Designing a minibinder against ribose 5-phosphate isomerase B

The target is ribose 5-phosphate isomerase B from the DPANN group, possibly a single domain of the protein.

Target sequence: MNKKIFIASDHAGFLAKQDIKEILLELGYEFEDLGPFNEDSVDFPIYAKKVAQKVQDNFNLSFGILICGSGNGMAIAANKFRGIRANLGYDEYSAKFSRLDNDANILTLRAREFDHSNYRKIIETFLTTEFSGLARHQRRIEQVTQMMEEN

Starting binder sequence: RRPPRYVSAAVVAKFFLEEYFYLLRRLRASGDDDDDDDEARLAYLFLLLFIALRKSAEYDDDDGEAYVSVPDIRPLLRFLRRIRRLFRRRRRR

Folding the sequences together gives this model.
Amino acid sequence: MNKKIFIASDHAGFLAKQDIKEILLELGYEFEDLGPFNEDSVDFPIYAKKVAQKVQDNFNLSFGILICGSGNGMAIAANKFRGIRANLGYDEYSAKFSRLDNDANILTLRAREFDHSNYRKIIETFLTTEFSGLARHQRRIEQVTQMMEEN
Amino acid sequence: RRPPRYVSAAVVAKFFLEEYFYLLRRLRASGDDDDDDDEARLAYLFLLLFIALRKSAEYDDDDGEAYVSVPDIRPLLRFLRRIRRLFRRRRRR
């Protein structure tokens, strides 16, 4: 079936996360919300870690979605985790090629100063675009993975 | 046309329950002198939403789990959005 989605945000992304969960249901995706469940201030790395670890435990069977003010902090934090390839999906093009070329397994999204009507296309494109499987793409992903392991 | 997709009724129910507790927390924090009536109305509207979810659910003979089709999810989300508008935009204290 569809891959399971692990989703979290910080406080800036909380309301956007609720909208995104509606989109996921409308697209027929199942998800687990790892928090938070209100708008009280929280530290985004806590939630990036929760999602990253779930994706690590479910490689190739899951995706992550992380939302914060700009989406940048979530990508930075999630990419500290072994085997995680998180991208900021600021449009359909970036979402498509994060999957097609880079086999991204976590999508990060901007909540602030962003029209929520853009989420559906970005999310649907990310979730439905398969990795290319091309040898050069695989080789470059392996090089990125090796950087983490050596540093 | 794509065939209808299904989502676990448990996933939908958990989402609705989380929304209920979020709105309840906001309502209690407001300090409005009619909070008890508003809490009862919130609970009643979510009860109607859960009844509608249960009526939309289809049981899988193999595992006994309940699932809801995507087309049946859409009116449930419209109802949730109406509840959300009534209670997220209430008076601030």

Nothing here was measured: every structure and every effect on binding is a computed prediction.

The first trial made the substitution p.Arg88Glu in the binder's third helix. With it in place, predicted binding was stronger than for the starting design. Arg88 had only grazed the target's Leu15 and Gln18, and the glutamate made no lasting contact. Nearby, the binder's Arg81 stopped packing against the target's Glu22. These contacts do not explain the gain, though an acid may have eased charge repulsion within this arginine-rich helix. The variant became the parent, the best design so far and the basis for the next trial.

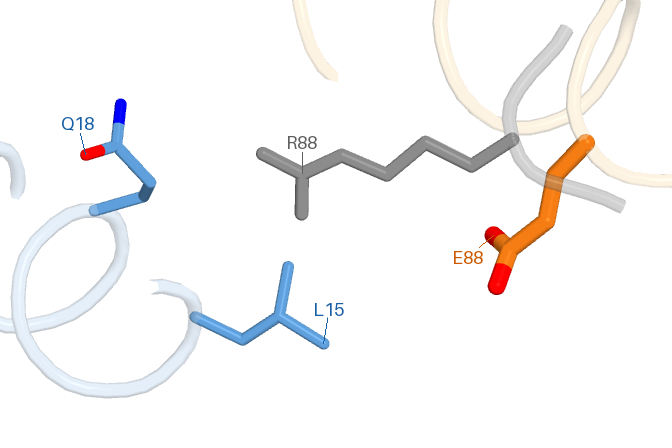
The p.Arg88Glu site beside the target's Leu15 and Gln18, with the old side chain in gray, the new one in orange and target residues in blue. In every panel, a dashed line is a polar contact in that particular model; a bond that most other predictions lack is treated as absent in the text.

Trial 2 tested p.Val11Thr in the binder's first helix, and the computed verdict was improved binding. Val11 had rested against the target's Glu30 and Phe31, both on an extended stretch of chain. Threonine has nearly the same branched shape, with a hydroxyl in place of one methyl group. It kept the packing on Phe31 and formed a hydrogen bond to Glu30, while the binder's Ser8 gained its own hydrogen bond to that glutamate. A partly polar side chain seems to suit a spot shared by an acid and an aromatic ring. Thr11 was carried forward.

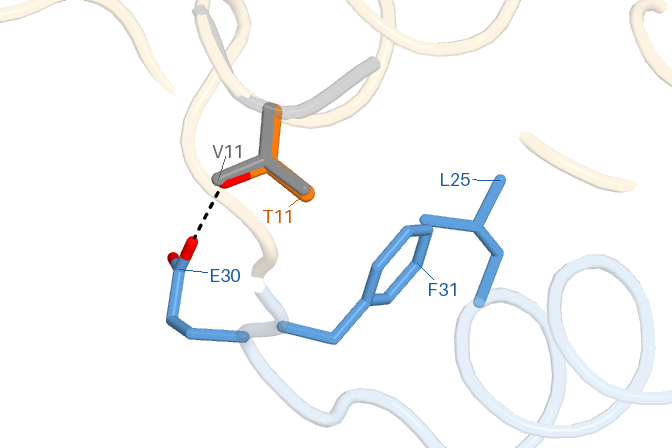
The p.Val11Thr site with the target's Leu25, Glu30 and Phe31.

Trial 3 introduced p.Arg81Pro in the third helix, and the prediction came back far worse than for the parent. Arg81 had formed salt bridges with the target's Glu22 and Glu26, which lie one turn apart on a helix. The proline variant could not be placed reliably on the target. Proline has no charge to offer these acids and also interrupts a helix's backbone hydrogen bonds, so either could be responsible. Arg81 stayed.

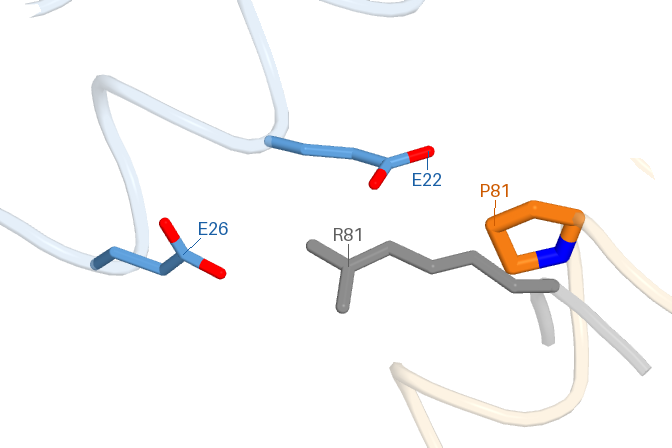
The p.Arg81Pro variant laid onto the parent's pose, with the target's Glu22 and Glu26.

In trial 4, the substitution was p.Thr11Ser, and its predicted effect on binding was strongly detrimental. Whereas Thr11 had hydrogen-bonded to the target's Glu30 and packed on Phe31, the serine variant found no convincing binding position. Serine keeps the hydroxyl but lacks the methyl group, which suggests that the branched shape and its fit against Phe31 matter a great deal. The parent was kept.

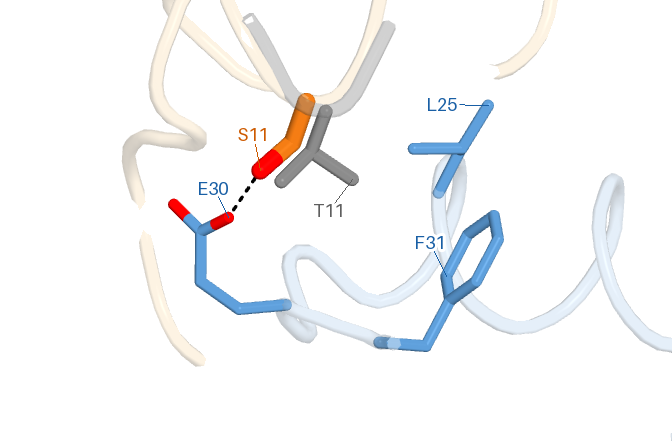
The p.Thr11Ser site with the target's Leu25, Glu30 and Phe31.

Trial 5 combined p.Thr11Val and p.Glu18Asp, both in the first helix. In terms of modelled binding, the pair was a step backward from the parent. Valine packed against the target's Glu30 and Phe31, but the side-chain hydrogen bonds to Glu30 from binder positions 11 and 8 disappeared. Asp18 lost the salt bridge that Glu18 had made with the target's Lys21, while still lying against Phe37 and near the like-charged Asp33. Undoing the gain of trial 2 was a plausible cause, but this trial alone could not separate the two substitutions. The pair was dropped.

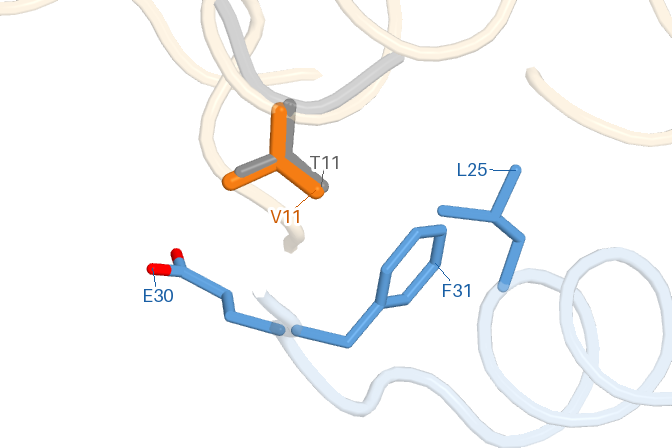
The p.Thr11Val site with the target's Leu25, Glu30 and Phe31.

Trial 6 placed p.Phe15Gln in the first helix, and the variant was predicted to come out far behind the parent. The binder's Phe15 had nestled among the target's Lys21, Glu22, Leu25 and Phe31, and glutamine reached only Lys21. The binder's Glu19 also lost its hydrogen bond to the target's Gln18, although the binder's Arg25 gained one to the target's Asn38. A slender, flexible side chain apparently could not cover this patch as a flat ring had. Phe15 was retained.

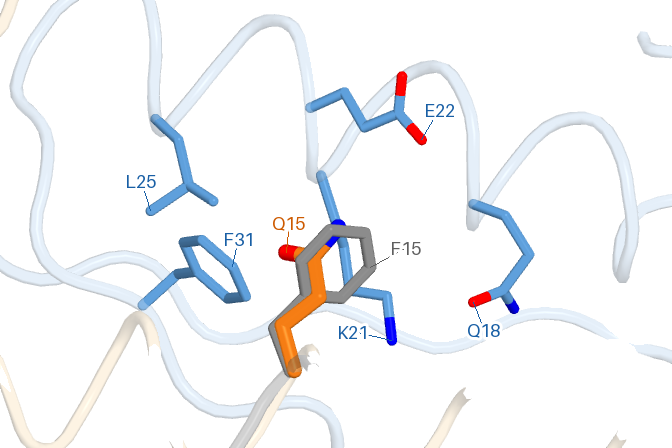
The p.Phe15Gln site with the target's Gln18, Lys21, Glu22, Leu25 and Phe31.

Trial 7 made p.Arg84Thr in the third helix. With this substitution, predicted binding was weaker than for the parent. Arg84 had formed a salt bridge with the target's Glu22, and the short, uncharged threonine had no stable contact with the target. The acid probably favors a long, positively charged partner here, even with the binder's Arg81 close by. The parent was unchanged.

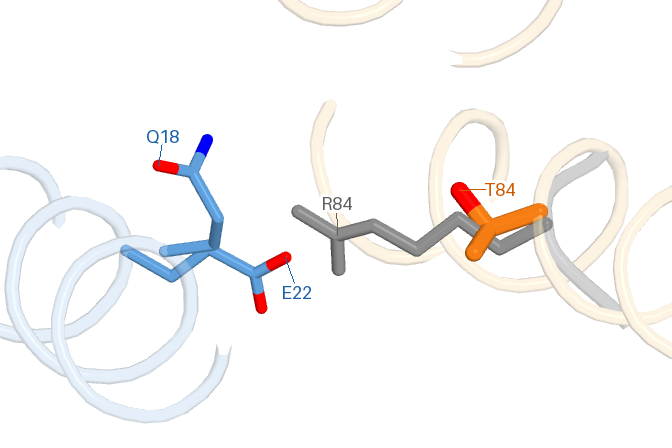
The p.Arg84Thr site with the target's Gln18 and Glu22.

Trial 8 tested p.Thr11Asn, and the computed verdict was much worse binding. Asparagine made a hydrogen bond to the backbone of the target's Phe31, but gave up both threonine's packing on that residue and its hydrogen bond to Glu30. The binder's Leu77 also lost contact with the target's Leu25. Like serine, asparagine is polar and lacks a branch at the first side-chain carbon, and both fared far worse than threonine. Hydrogen bonding alone seemed insufficient here, and Thr11 stayed.

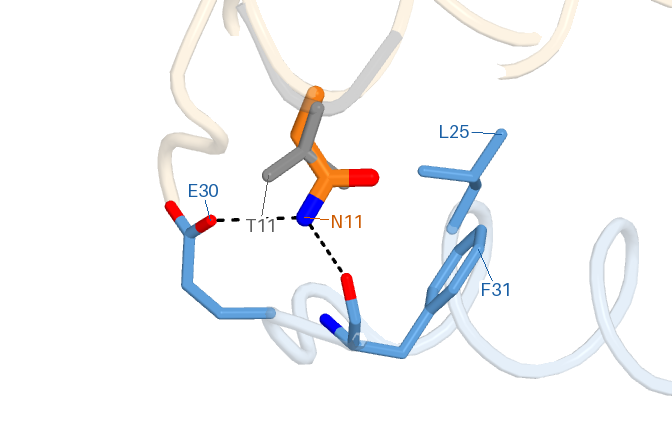
The p.Thr11Asn site with the target's Leu25, Glu30 and Phe31.

In trial 9, p.Leu77Arg in the third helix gave a far worse prediction than the parent. Leu77 had packed against the target's Glu22, Leu25 and Glu26, and the arginine variant had no dependable position on the target. Two neighboring acids might seem to invite a positive charge, but the leucine was probably valued for its compact, nonpolar fit against Leu25 and the carbon portions of the glutamates. It was retained.

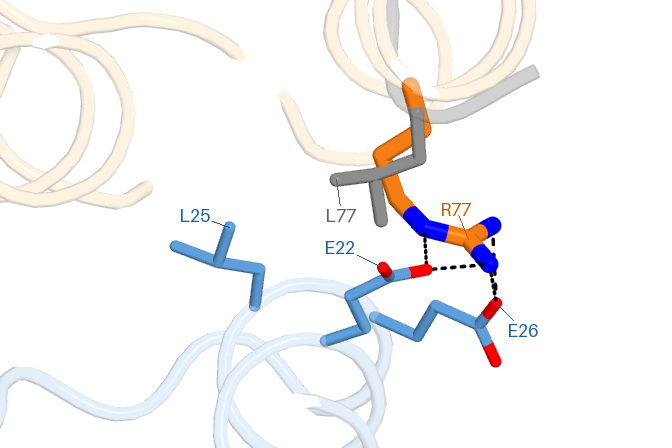
The p.Leu77Arg site with the target's Glu22, Leu25 and Glu26.

Trial 10 paired p.Val70Ile with p.Leu80Gly, both in the third helix, and their joint effect on predicted binding was detrimental. The larger isoleucine kept valine's packing on the target's Glu26 and also reached Gly28. Leu80 had only brushed the target's Glu22, and glycine made no lasting contact. The binder's Arg81 lost its salt bridge to Glu26. Glycine tends to loosen helices and may have unsettled the adjacent arginine, but the loss cannot be assigned to either substitution. Neither was kept.

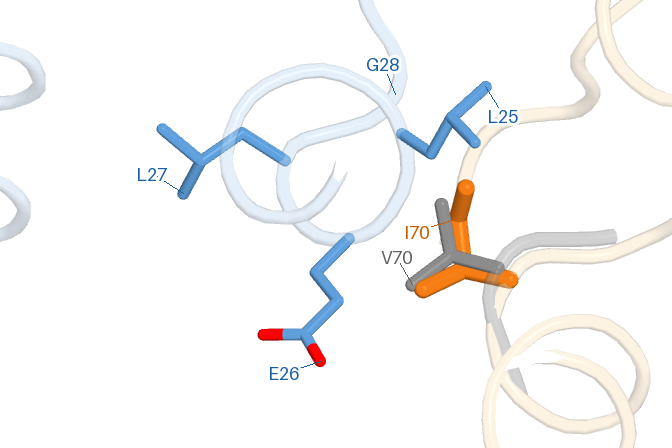
The p.Val70Ile site with the target's Leu25, Glu26, Leu27 and Gly28.

Trial 11 tested p.Glu18Asp by itself. In terms of modelled binding, it was an improvement over the parent. As in trial 5, the shorter acid gave up the salt bridge to the target's Lys21 and remained against Phe37 and near Asp33, so the contacts offer no explanation for the gain. The result did clarify trial 5, however: since aspartate helped on its own, the return to valine at binder position 11 was the likely source of that loss. Asp18 was carried forward.

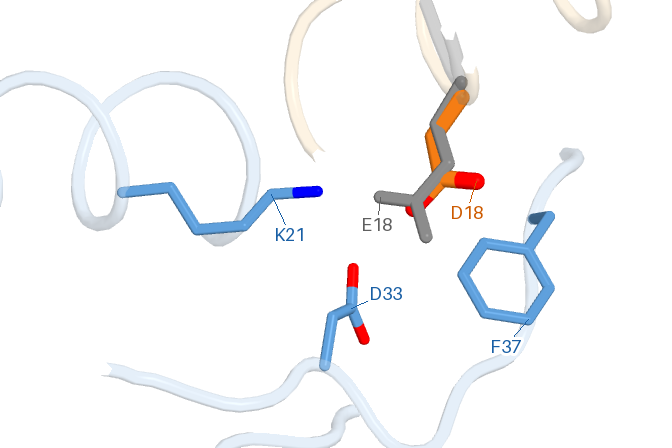
The p.Glu18Asp site with the target's Lys21, Asp33 and Phe37.

Trial 12 combined p.Ile73Tyr and p.Arg84Glu in the third helix, and the variant was expected to fall far behind the parent. Ile73 had lightly touched the target's Leu25, and Arg84 had been paired with the target's Glu22. With both replaced, no trustworthy arrangement of the complex emerged. A glutamate at position 84 would face a like charge, which fits the loss in trial 7, but the bulky tyrosine could also have crowded the interface. Both substitutions were discarded.

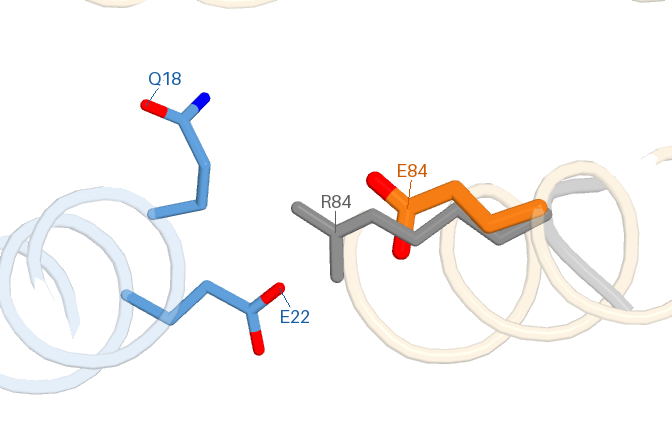
The variant carrying p.Arg84Glu laid onto the parent's pose, with the target's Gln18 and Glu22.

Trial 13 made p.Leu80Ile in the third helix. With isoleucine in place, predicted binding was weaker than for the parent. Leucine's glancing contact with the target's Glu22 disappeared, which seems too little to explain the result. Isoleucine, like the glycine of trial 10, is less suited to a helix than leucine, so this position may help support the neighboring Leu77, Arg81 and Arg84 of the binder. Leu80 stayed.

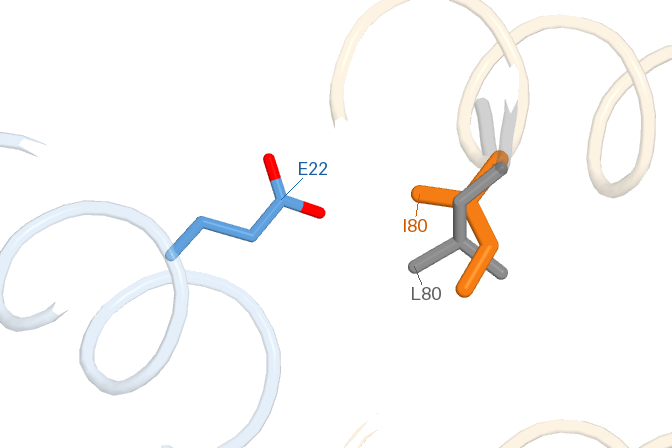
The p.Leu80Ile site with the target's Glu22.

Trial 14 brought together p.Pro4Ile and p.Asp61Glu, both in binder loops, and the computed verdict was improved binding. Neither position made a stable contact with the target before or after. The interface therefore does not explain the gain, and neither substitution can be credited alone. Both passed into the new parent.

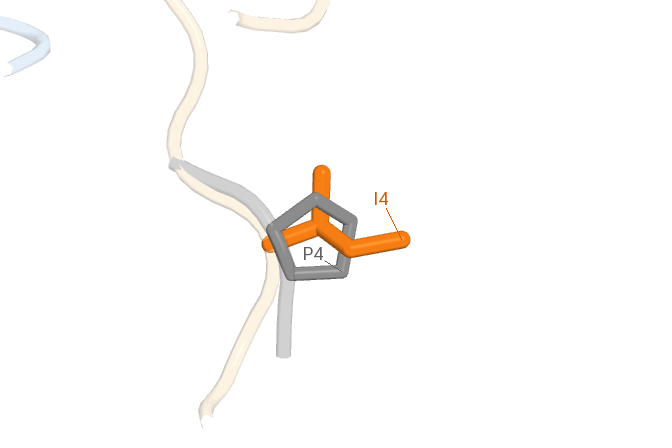
The p.Pro4Ile site, with no target residue close enough to be drawn.

Trial 15 combined p.Phe15His in the first helix with p.Ala66Leu in the binder's third strand, and the prediction was better than for the parent. Histidine kept phenylalanine's packing on the target's Lys21, Glu22 and Leu25, lost the contact with Phe31, and added hydrogen bonds to Lys21 and Glu22. The binder's Asp18 gained a salt bridge to Lys21, while its Glu19 came close to the like-charged Glu22. Position 66 had no lasting target contact as either alanine or leucine. Unlike the glutamine of trial 6, histidine offers polar atoms on a flat ring, which may suit a patch that is partly charged and partly nonpolar. A contribution from Leu66 cannot be excluded, and both were carried forward.

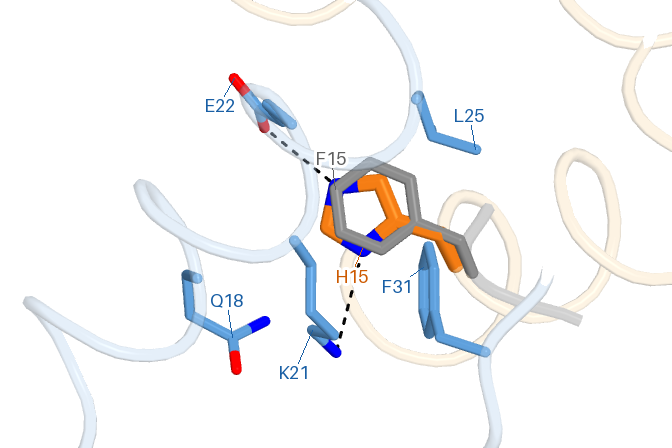
The p.Phe15His site with the target's Gln18, Lys21, Glu22, Leu25 and Phe31.

Trial 16 tested p.Phe79Met in the third helix, and its effect on predicted binding was about neutral. Neither side chain engaged the target consistently, so exchanging one large nonpolar residue for another probably mattered little to the interface. The parent kept Phe79.

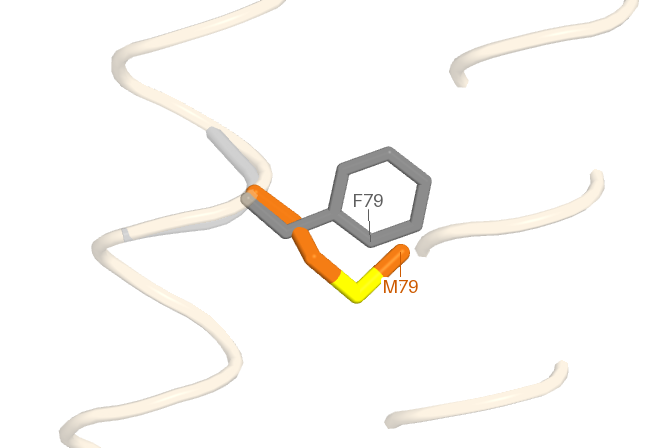
The p.Phe79Met site, with no target residue close enough to be drawn.

The best design overall was the one from trial 15, carrying p.Pro4Ile, p.Val11Thr, p.Phe15His, p.Glu18Asp, p.Asp61Glu, p.Ala66Leu and p.Arg88Glu. It was predicted to bind far better than the starting design, with a confidently modelled interface.

Final binder sequence: RRPIRYVSAATVAKHFLDEYFYLLRRLRASGDDDDDDDEARLAYLFLLLFIALRKSAEYDEDDGELYVSVPDIRPLLRFLRRIRRLFERRRRR

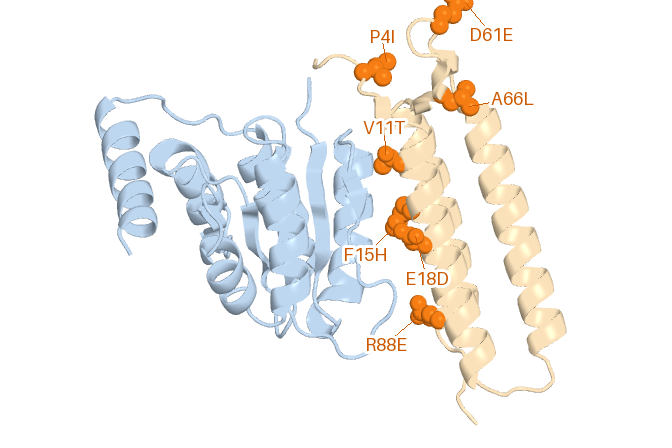
The whole final complex, with the target in pale blue, the binder in pale orange and the side chains that differ from the start as orange spheres.

Against this target, the predictions favored an interface carried mainly by the binder's first and third helices. In the first, position 11 did best with threonine, whose branched side chain packed on the target's Phe31 and hydrogen-bonded to Glu30. Position 15 favored a ring against the target's Lys21, Glu22 and Leu25, with histidine present in the best design, and position 18 favored aspartate over glutamate. The binder's Tyr22 and Arg25 extended the interface to the target's Phe14 and the loop from Asn38 to Asp40, while its Arg5, Val7 and Ser8 met the target between Leu27 and Glu30, though none of these five was varied.

In the third helix, the predictions favored a nonpolar leucine at position 77 against the target's Leu25, leucine at position 80, and arginines at 81 and 84 facing the target's acidic Glu22 and Glu26 patch. At position 88, on the fringe, they preferred glutamate to arginine. They argued against serine or asparagine at binder position 11, glutamine at 15, arginine at 77, isoleucine at 80, proline at 81, and giving up the positive charge at 84.